Student: How does a small protein grip a site where greasy strands and loops lie among charged side chains? The target is RimM, a ribosome maturation factor from Gammaproteobacteria, and the binder has 65 residues.

Target: MRRSSRRSRLPEPDRPGAAADERRVVLGQVNGLFGIRGWVKVFSHTEPRENILDYGPWLLRTPDGRVREFRVLEGRRQGKGLVARLEGIEDRDAAAAWMGAEISIPRSRLPEPDEGEYYWTDLIGLEVETVDGVVLGTVAYLFRTGANDVLVVDGARERLIPFLQGDVIREVDLEGGRIRVDWDPDF

Starting binder: QDRFLSVYFRFRLPDGSTVEVPGLQDREHPYYWRVTPELRAFLRRHRGARLEEIIPEELREALRQ

Folding the sequences together gives this model.
Amino acid sequence: MRRSSRRSRLPEPDRPGAAADERRVVLGQVNGLFGIRGWVKVFSHTEPRENILDYGPWLLRTPDGRVREFRVLEGRRQGKGLVARLEGIEDRDAAAAWMGAEISIPRSRLPEPDEGEYYWTDLIGLEVETVDGVVLGTVAYLFRTGANDVLVVDGARERLIPFLQGDVIREVDLEGGRIRVDWDPDF
Amino acid sequence: QDRFLSVYFRFRLPDGSTVEVPGLQDREHPYYWRVTPELRAFLRRHRGARLEEIIPEELREALRQ
Repeated sequence: MRRSSRRSRLPEPDRPGAAADERRVVLGQVNGLFGIRGWVKVFSHTEPRENILDYGPWLLRTPDGRVREFRVLEGRRQGKGLVARLEGIEDRDAAAAWMGAEISIPRSRLPEPDEGEYYWTDLIGLEVETVDGVVLGTVAYLFRTGANDVLVVDGARERLIPFLQGDVIREVDLEGGRIRVDWDPDF
Repeated sequence: QDRFLSVYFRFRLPDGSTVEVPGLQDREHPYYWRVTPELRAFLRRHRGARLEEIIPEELREALRQ
């Protein structure tokens, strides 16, 4: 299942001021160099992880704030990881400049998820309230476990609420901007 | 009375390394995890981490021996 809450690890999307730019989604990170011809190793949050290679062009943002968009010319599995070749990056020195960069795309380039599946980017920012109407806060980000994703909810205090649909998660209303949970508000 | 079990959350980072972070898990409800200052700082700093295992503190000490 590629598109449920497992698809992306999401920093906060950039929002231009009054511009009409669409929200961006972080799909992965440059986490290494491969060879001498400018290939980079890629950590992917997509499921299957190779799907990141189909979503070019990528915007790369390094930890020090360098930003540039690249077409993905080639990509493949390499051992347990992924490698990609980006237009304009042709040797190891050029590739090294992008080490640690986050990889993002516009949200609209993601396929529509199957029914009952959600992208993390669509869950971030939603208000979380209990089934009895107690507001717990807002989804700030998620992290993954082996069994399920976990909402990190920012409110009076941070709460970690497992994304277990039909159990903890009782309703996801993307249009209304709300998630309703079966959760002890005192916890 | 002690509602919580002292545990370590073992996370895998994007670079492949692991980090164990102290925390608290409800003894009666395993999904209820208390956010400690250490866990909060870790999660804010390491948004790409994946939780792989929850290890009771006493078991962790035994495994290290």

Tutor: It has to cover hydrophobic surface without burying charges that lack partners. Every structure and binding effect discussed here is computed, not measured.

Student: Take R40Y, L43F and R47Y together. The binder's helix residue R40 touches target E158, its neighbor L43 lies on target Y141, F143 and L160, and loop residue R47 rests on Y141.

Tutor: The variant ranks far worse than the starting design and has no reliable docked position. Three aromatic rings may crowd this patch, but their effects can't be separated.

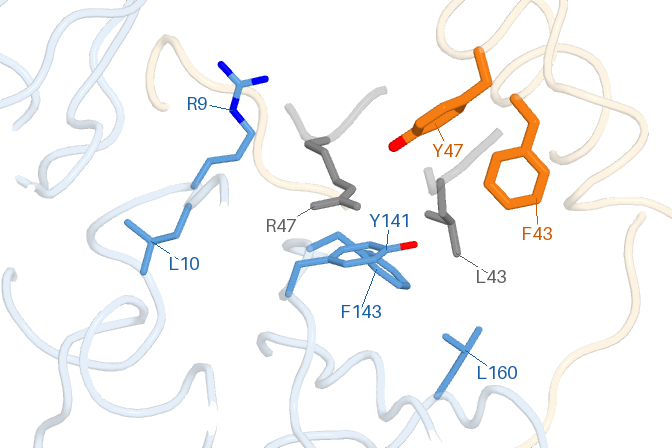
Binder R47Y and L43F, laid onto the earlier pose near target Y141, F143 and L160, with old side chains gray, new ones orange and target residues blue. Each close-up shows one of several predicted models, with close polar atoms joined by dashes; the text goes by what most predictions agree on, which may be fewer bonds.

Student: What about R3I, Y31F and R34K? In the binder's loops, R3 touches target F187 and Y31 contacts target P162 and L164. Strand residue R34 only grazes F187.

Tutor: It comes out behind in the prediction. F31 keeps the tyrosine's partners, but I3 and K34 make no lasting contact, although binder R47 gains a salt bridge to target E12. Less coverage of F187 may be the cost.

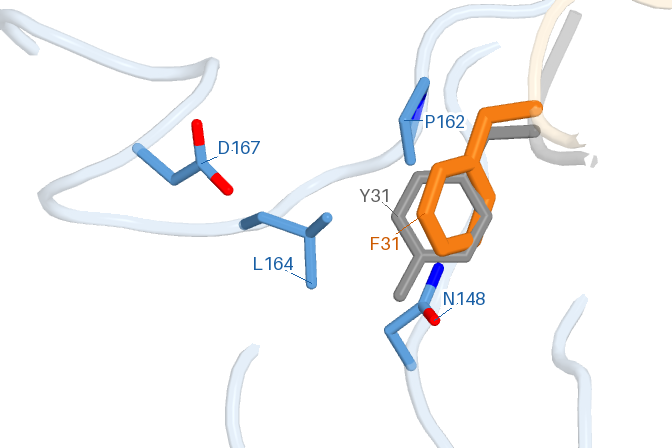
Binder Y31F with target N148, P162, L164 and D167.

Student: And L43V alone, changing the leucine on target Y141, F143 and L160?

Tutor: That is predicted to be severely damaging, leaving the binding mode uncertain. Valine is shorter and less suited to a helix, so it probably fails to fill this hydrophobic patch.

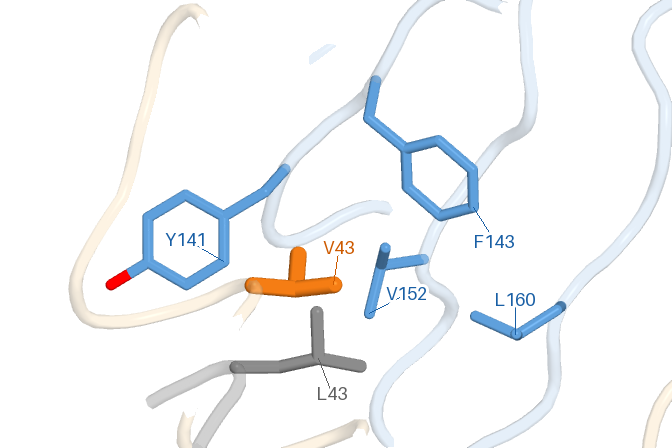
Binder L43V with target Y141, F143, V152 and L160.

Student: Suppose we combine P14A, Y32S and V35E. Binder P14, in a loop, has no stable contact. Strand residue Y32 lies against target W183, D184 and F187 and hydrogen-bonds to the D184 backbone. Loop residue V35 touches target E158 and L160.

Tutor: This is computed to be strongly unfavorable, with no convincing complex. Serine removes an aromatic surface, and glutamate would bring negative charge near target E158. Either could be responsible.

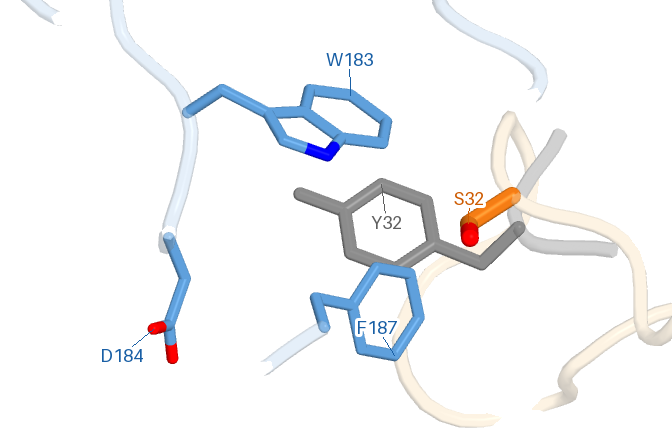
Binder Y32S with target W183, D184 and F187.

Student: How about F4N, R34M and L39I? The binder's first strand places F4 on target F187, which R34 brushes, while helix residue L39 just reaches target L160.

Tutor: It falls far behind in the prediction, and its placement is unclear. Polar asparagine seems a poor partner for the F187 ring, though the other mutations may contribute.

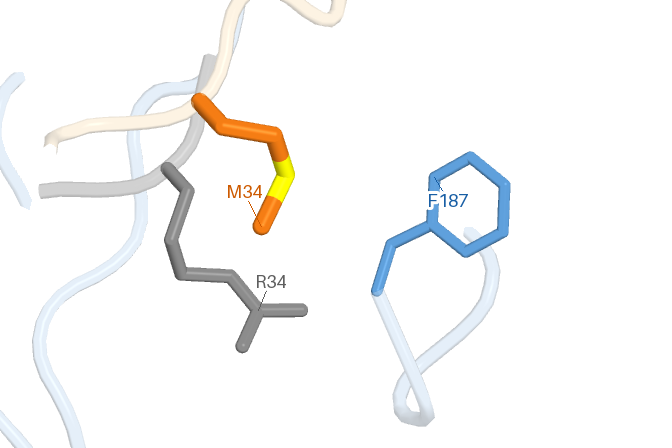
Binder R34M with target F187.

Student: What does F4L do to that same contact with target F187?

Tutor: The variant is predicted to bind more tightly and becomes the working design. Leucine still meets F187, so a ring appears unnecessary here. Elsewhere, binder L51 gains a backbone hydrogen bond with target G146, and binder L43 loses touch with target L160. The binder may sit a little differently, but the contacts don't establish the cause.

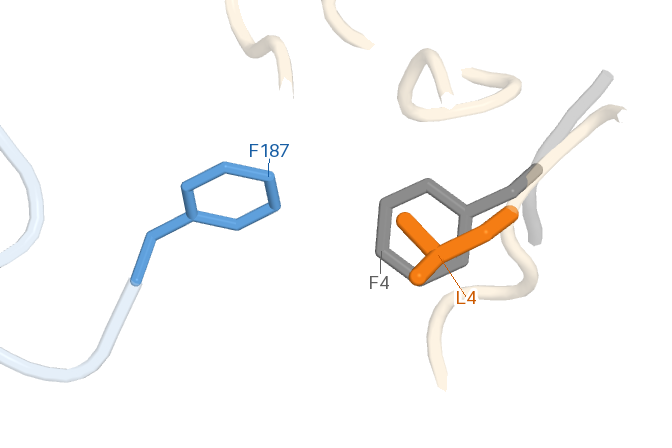
Binder F4L with target F187.

Student: From there, consider R40F. In the working design, binder R40 lies against target E158 and forms a salt bridge with it.

Tutor: That ranks much worse. The ring touches target V152 and E158 but cannot pair with a charge. Binder R44 also loses its salt bridge to E158, and the bond between binder L51 and target G146 disappears. The added hydrophobic contact apparently can't repay the lost charge pairing.

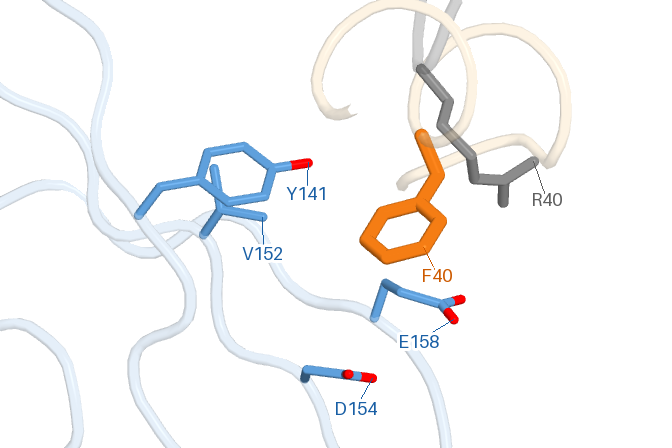
Binder R40F with target Y141, V152, D154 and E158.

Student: And R47M, at the loop arginine resting on target Y141?

Tutor: It is predicted to bind far more weakly. Methionine still touches Y141, and binder V35 even picks up target R159, so the contacts don't explain the drop.

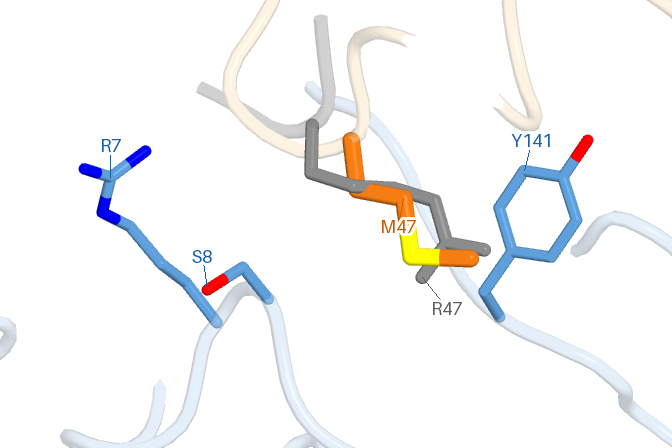
Binder R47M with target R7, S8 and Y141.

Student: What happens with Y31K, V35F and R50A? Binder Y31 covers target P162 and L164, and V35 touches target E158 and L160. Strand residue R50 lies on target R144 and T145, close to the positive charge of R144.

Tutor: The set is computed to be favorable, and all three mutations join F4L in the working design. K31 hydrogen-bonds to target N148, F35 spreads across target V152, E158, R159 and L160, and A50 still touches R144. Binder R34 gains a hydrogen bond to the target D186 backbone, while the bond from binder L51 to G146 is lost. Broader packing and relief of charge repulsion are plausible reasons, but no single mutation can take the credit.

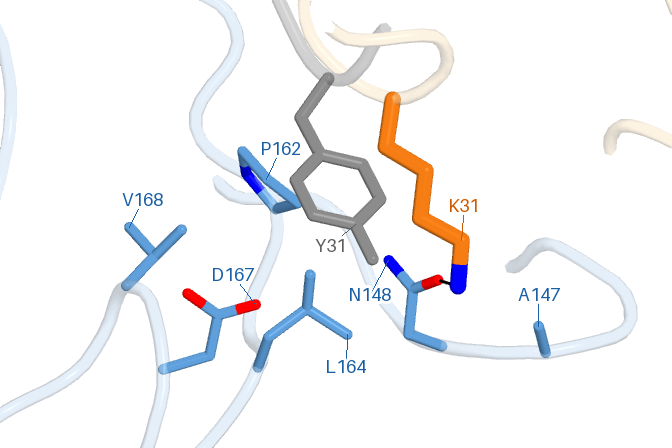
Binder Y31K with target A147, N148, P162, L164, D167 and V168.

Student: Now D26S, L43H and L51I. Binder strand residue D26 touches target F187, and L43 sits on target Y141 and F143. L51, in the fourth strand, contacts target F143 and T145 and shares a backbone hydrogen bond with target R144.

Tutor: The prediction puts it well behind, without a trustworthy pose. Histidine brings polarity to a hydrophobic patch, and isoleucine changes the shape beside F143, but neither is tested alone.

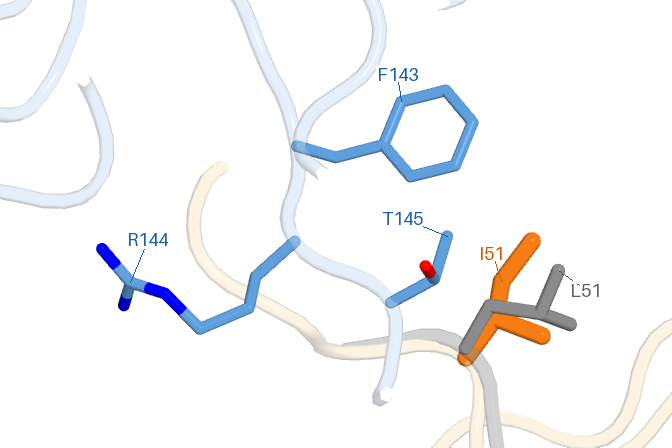
Binder L51I, laid onto the earlier pose, with target F143, R144 and T145.

Student: What of R40Y by itself, replacing the arginine paired with target E158?

Tutor: It is predicted to be very damaging, and no dependable complex emerges. Tyrosine can donate a hydrogen bond but, like phenylalanine, carries no positive charge. Both results suggest that this position needs the charge or flexible reach of arginine.

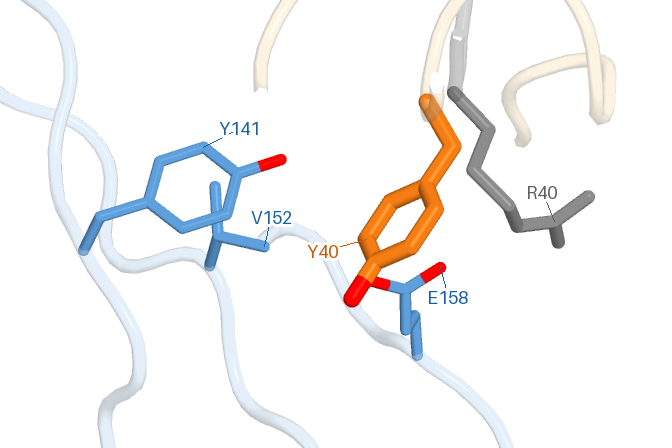
Binder R40Y, laid onto the earlier pose, with target Y141, V152 and E158.

Student: How do L4M, L39W and L43F fare? Binder L4 touches target F187, L39 skims target L160, and L43 meets target Y141 and F143.

Tutor: They rank worse together. M4 keeps F187, W39 touches target E158, and binder F43 adds target V152 to the leucine's partners. However, binder F35 loses V152, D26 loses F187, and R34 loses its bond to target D186. The larger rings may displace existing contacts.

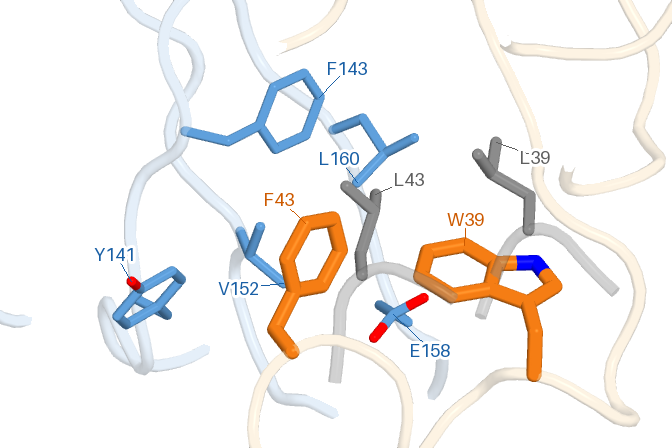
Binder L43F and L39W with target Y141, F143, V152, E158 and L160.

Student: Consider R34K, R47P and L51Y. Binder R34 touches target F187 and bonds to the D186 backbone, though it lies near the like charge of target R157. R47 rests on target Y141, and L51 contacts target F143 and T145 and the R144 backbone.

Tutor: This variant is computed to be highly unfavorable, and where it would dock is uncertain. Proline could distort the loop, tyrosine could crowd the strand pairing, or lysine could miss the hydrogen bond.

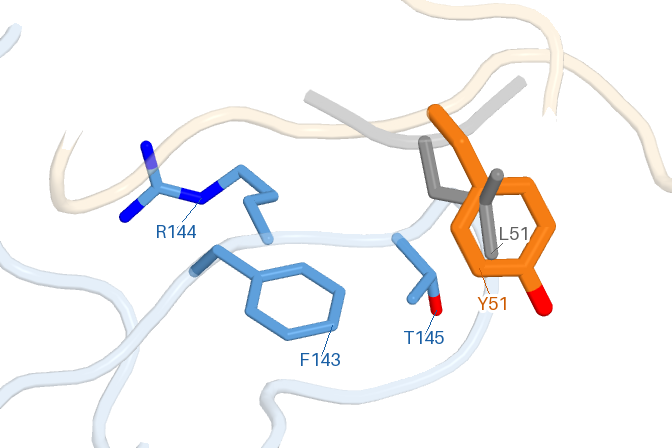
Binder L51Y, laid onto the earlier pose, with target F143, R144 and T145.

Student: What about Y32F? Binder Y32 now lies on target W183 and F187.

Tutor: It is predicted to be tolerated, ranking about the same, so the working design keeps its tyrosine. Phenylalanine retains both partners and adds target P162 and V168. The hydroxyl seems dispensable, and the extra contacts bring no clear gain.

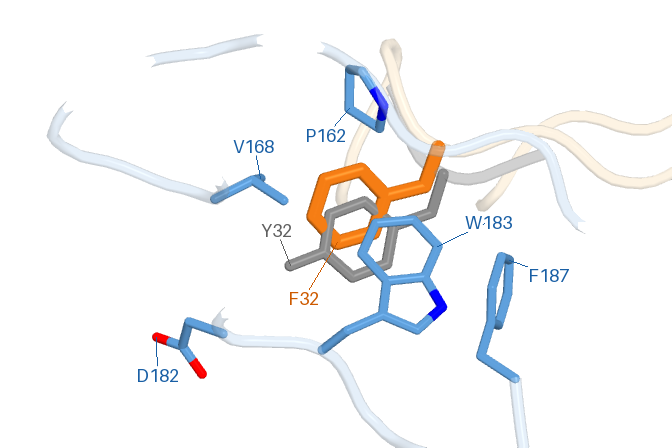
Binder Y32F with target P162, V168, D182, W183 and F187.

Student: And F11Y, Y32E and L51Y? Binder strand residue F11 touches target F143, Y32 lies on target W183 and F187, and L51 meets target F143, T145 and the R144 backbone.

Tutor: It ranks far worse and lacks a credible pose. Glutamate would put a charge against aromatic rings, and both new tyrosines would bring hydroxyls toward F143. The blame can't be assigned to any one of them.

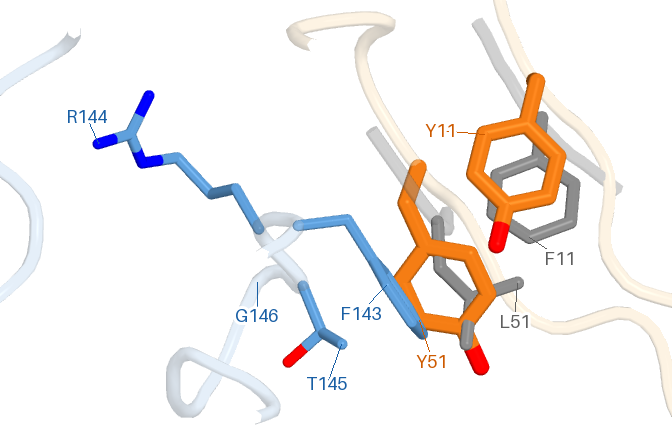
Binder L51Y and F11Y, laid onto the earlier pose, with target F143, R144, T145 and G146.

Student: Which design is best overall?

Tutor: The one carrying F4L, Y31K, V35F and R50A. It ranks far better than the start, and its interface is predicted with confidence.

Final binder: QDRLLSVYFRFRLPDGSTVEVPGLQDREHPKYWRFTPELRAFLRRHRGAALEEIIPEELREALRQ

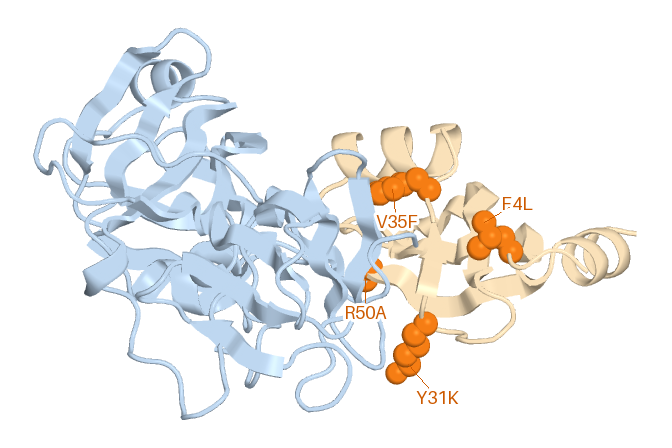
The whole final complex, with the target pale blue, the binder pale orange and side chains that differ from the start as orange spheres.

Student: So what does this target want from a binder?

Tutor: The predictions favor hydrophobic cover for two aromatic patches. Binder F11, W33, L43 and L51 surround target F143, with L51 also pairing its backbone with target R144. Around target W183 and F187, they favor leucine over phenylalanine at binder position 4 and accept either tyrosine or phenylalanine at 32.

They also favor arginine at binder 40, which joins R44 in pairing with target E158, and at 47, beside target Y141. Lysine at 31, phenylalanine at 35 and alanine at 50 are favored as a set, offering a hydrogen bond to target N148, packing across V152 and L160, and no like charge beside R144.

The clearest things to avoid are an aromatic ring at binder 40, valine at 43 and methionine at 47. Small polar or acidic residues at 32 and tyrosine at 51 also look unfavorable, though that evidence comes only from combined mutations.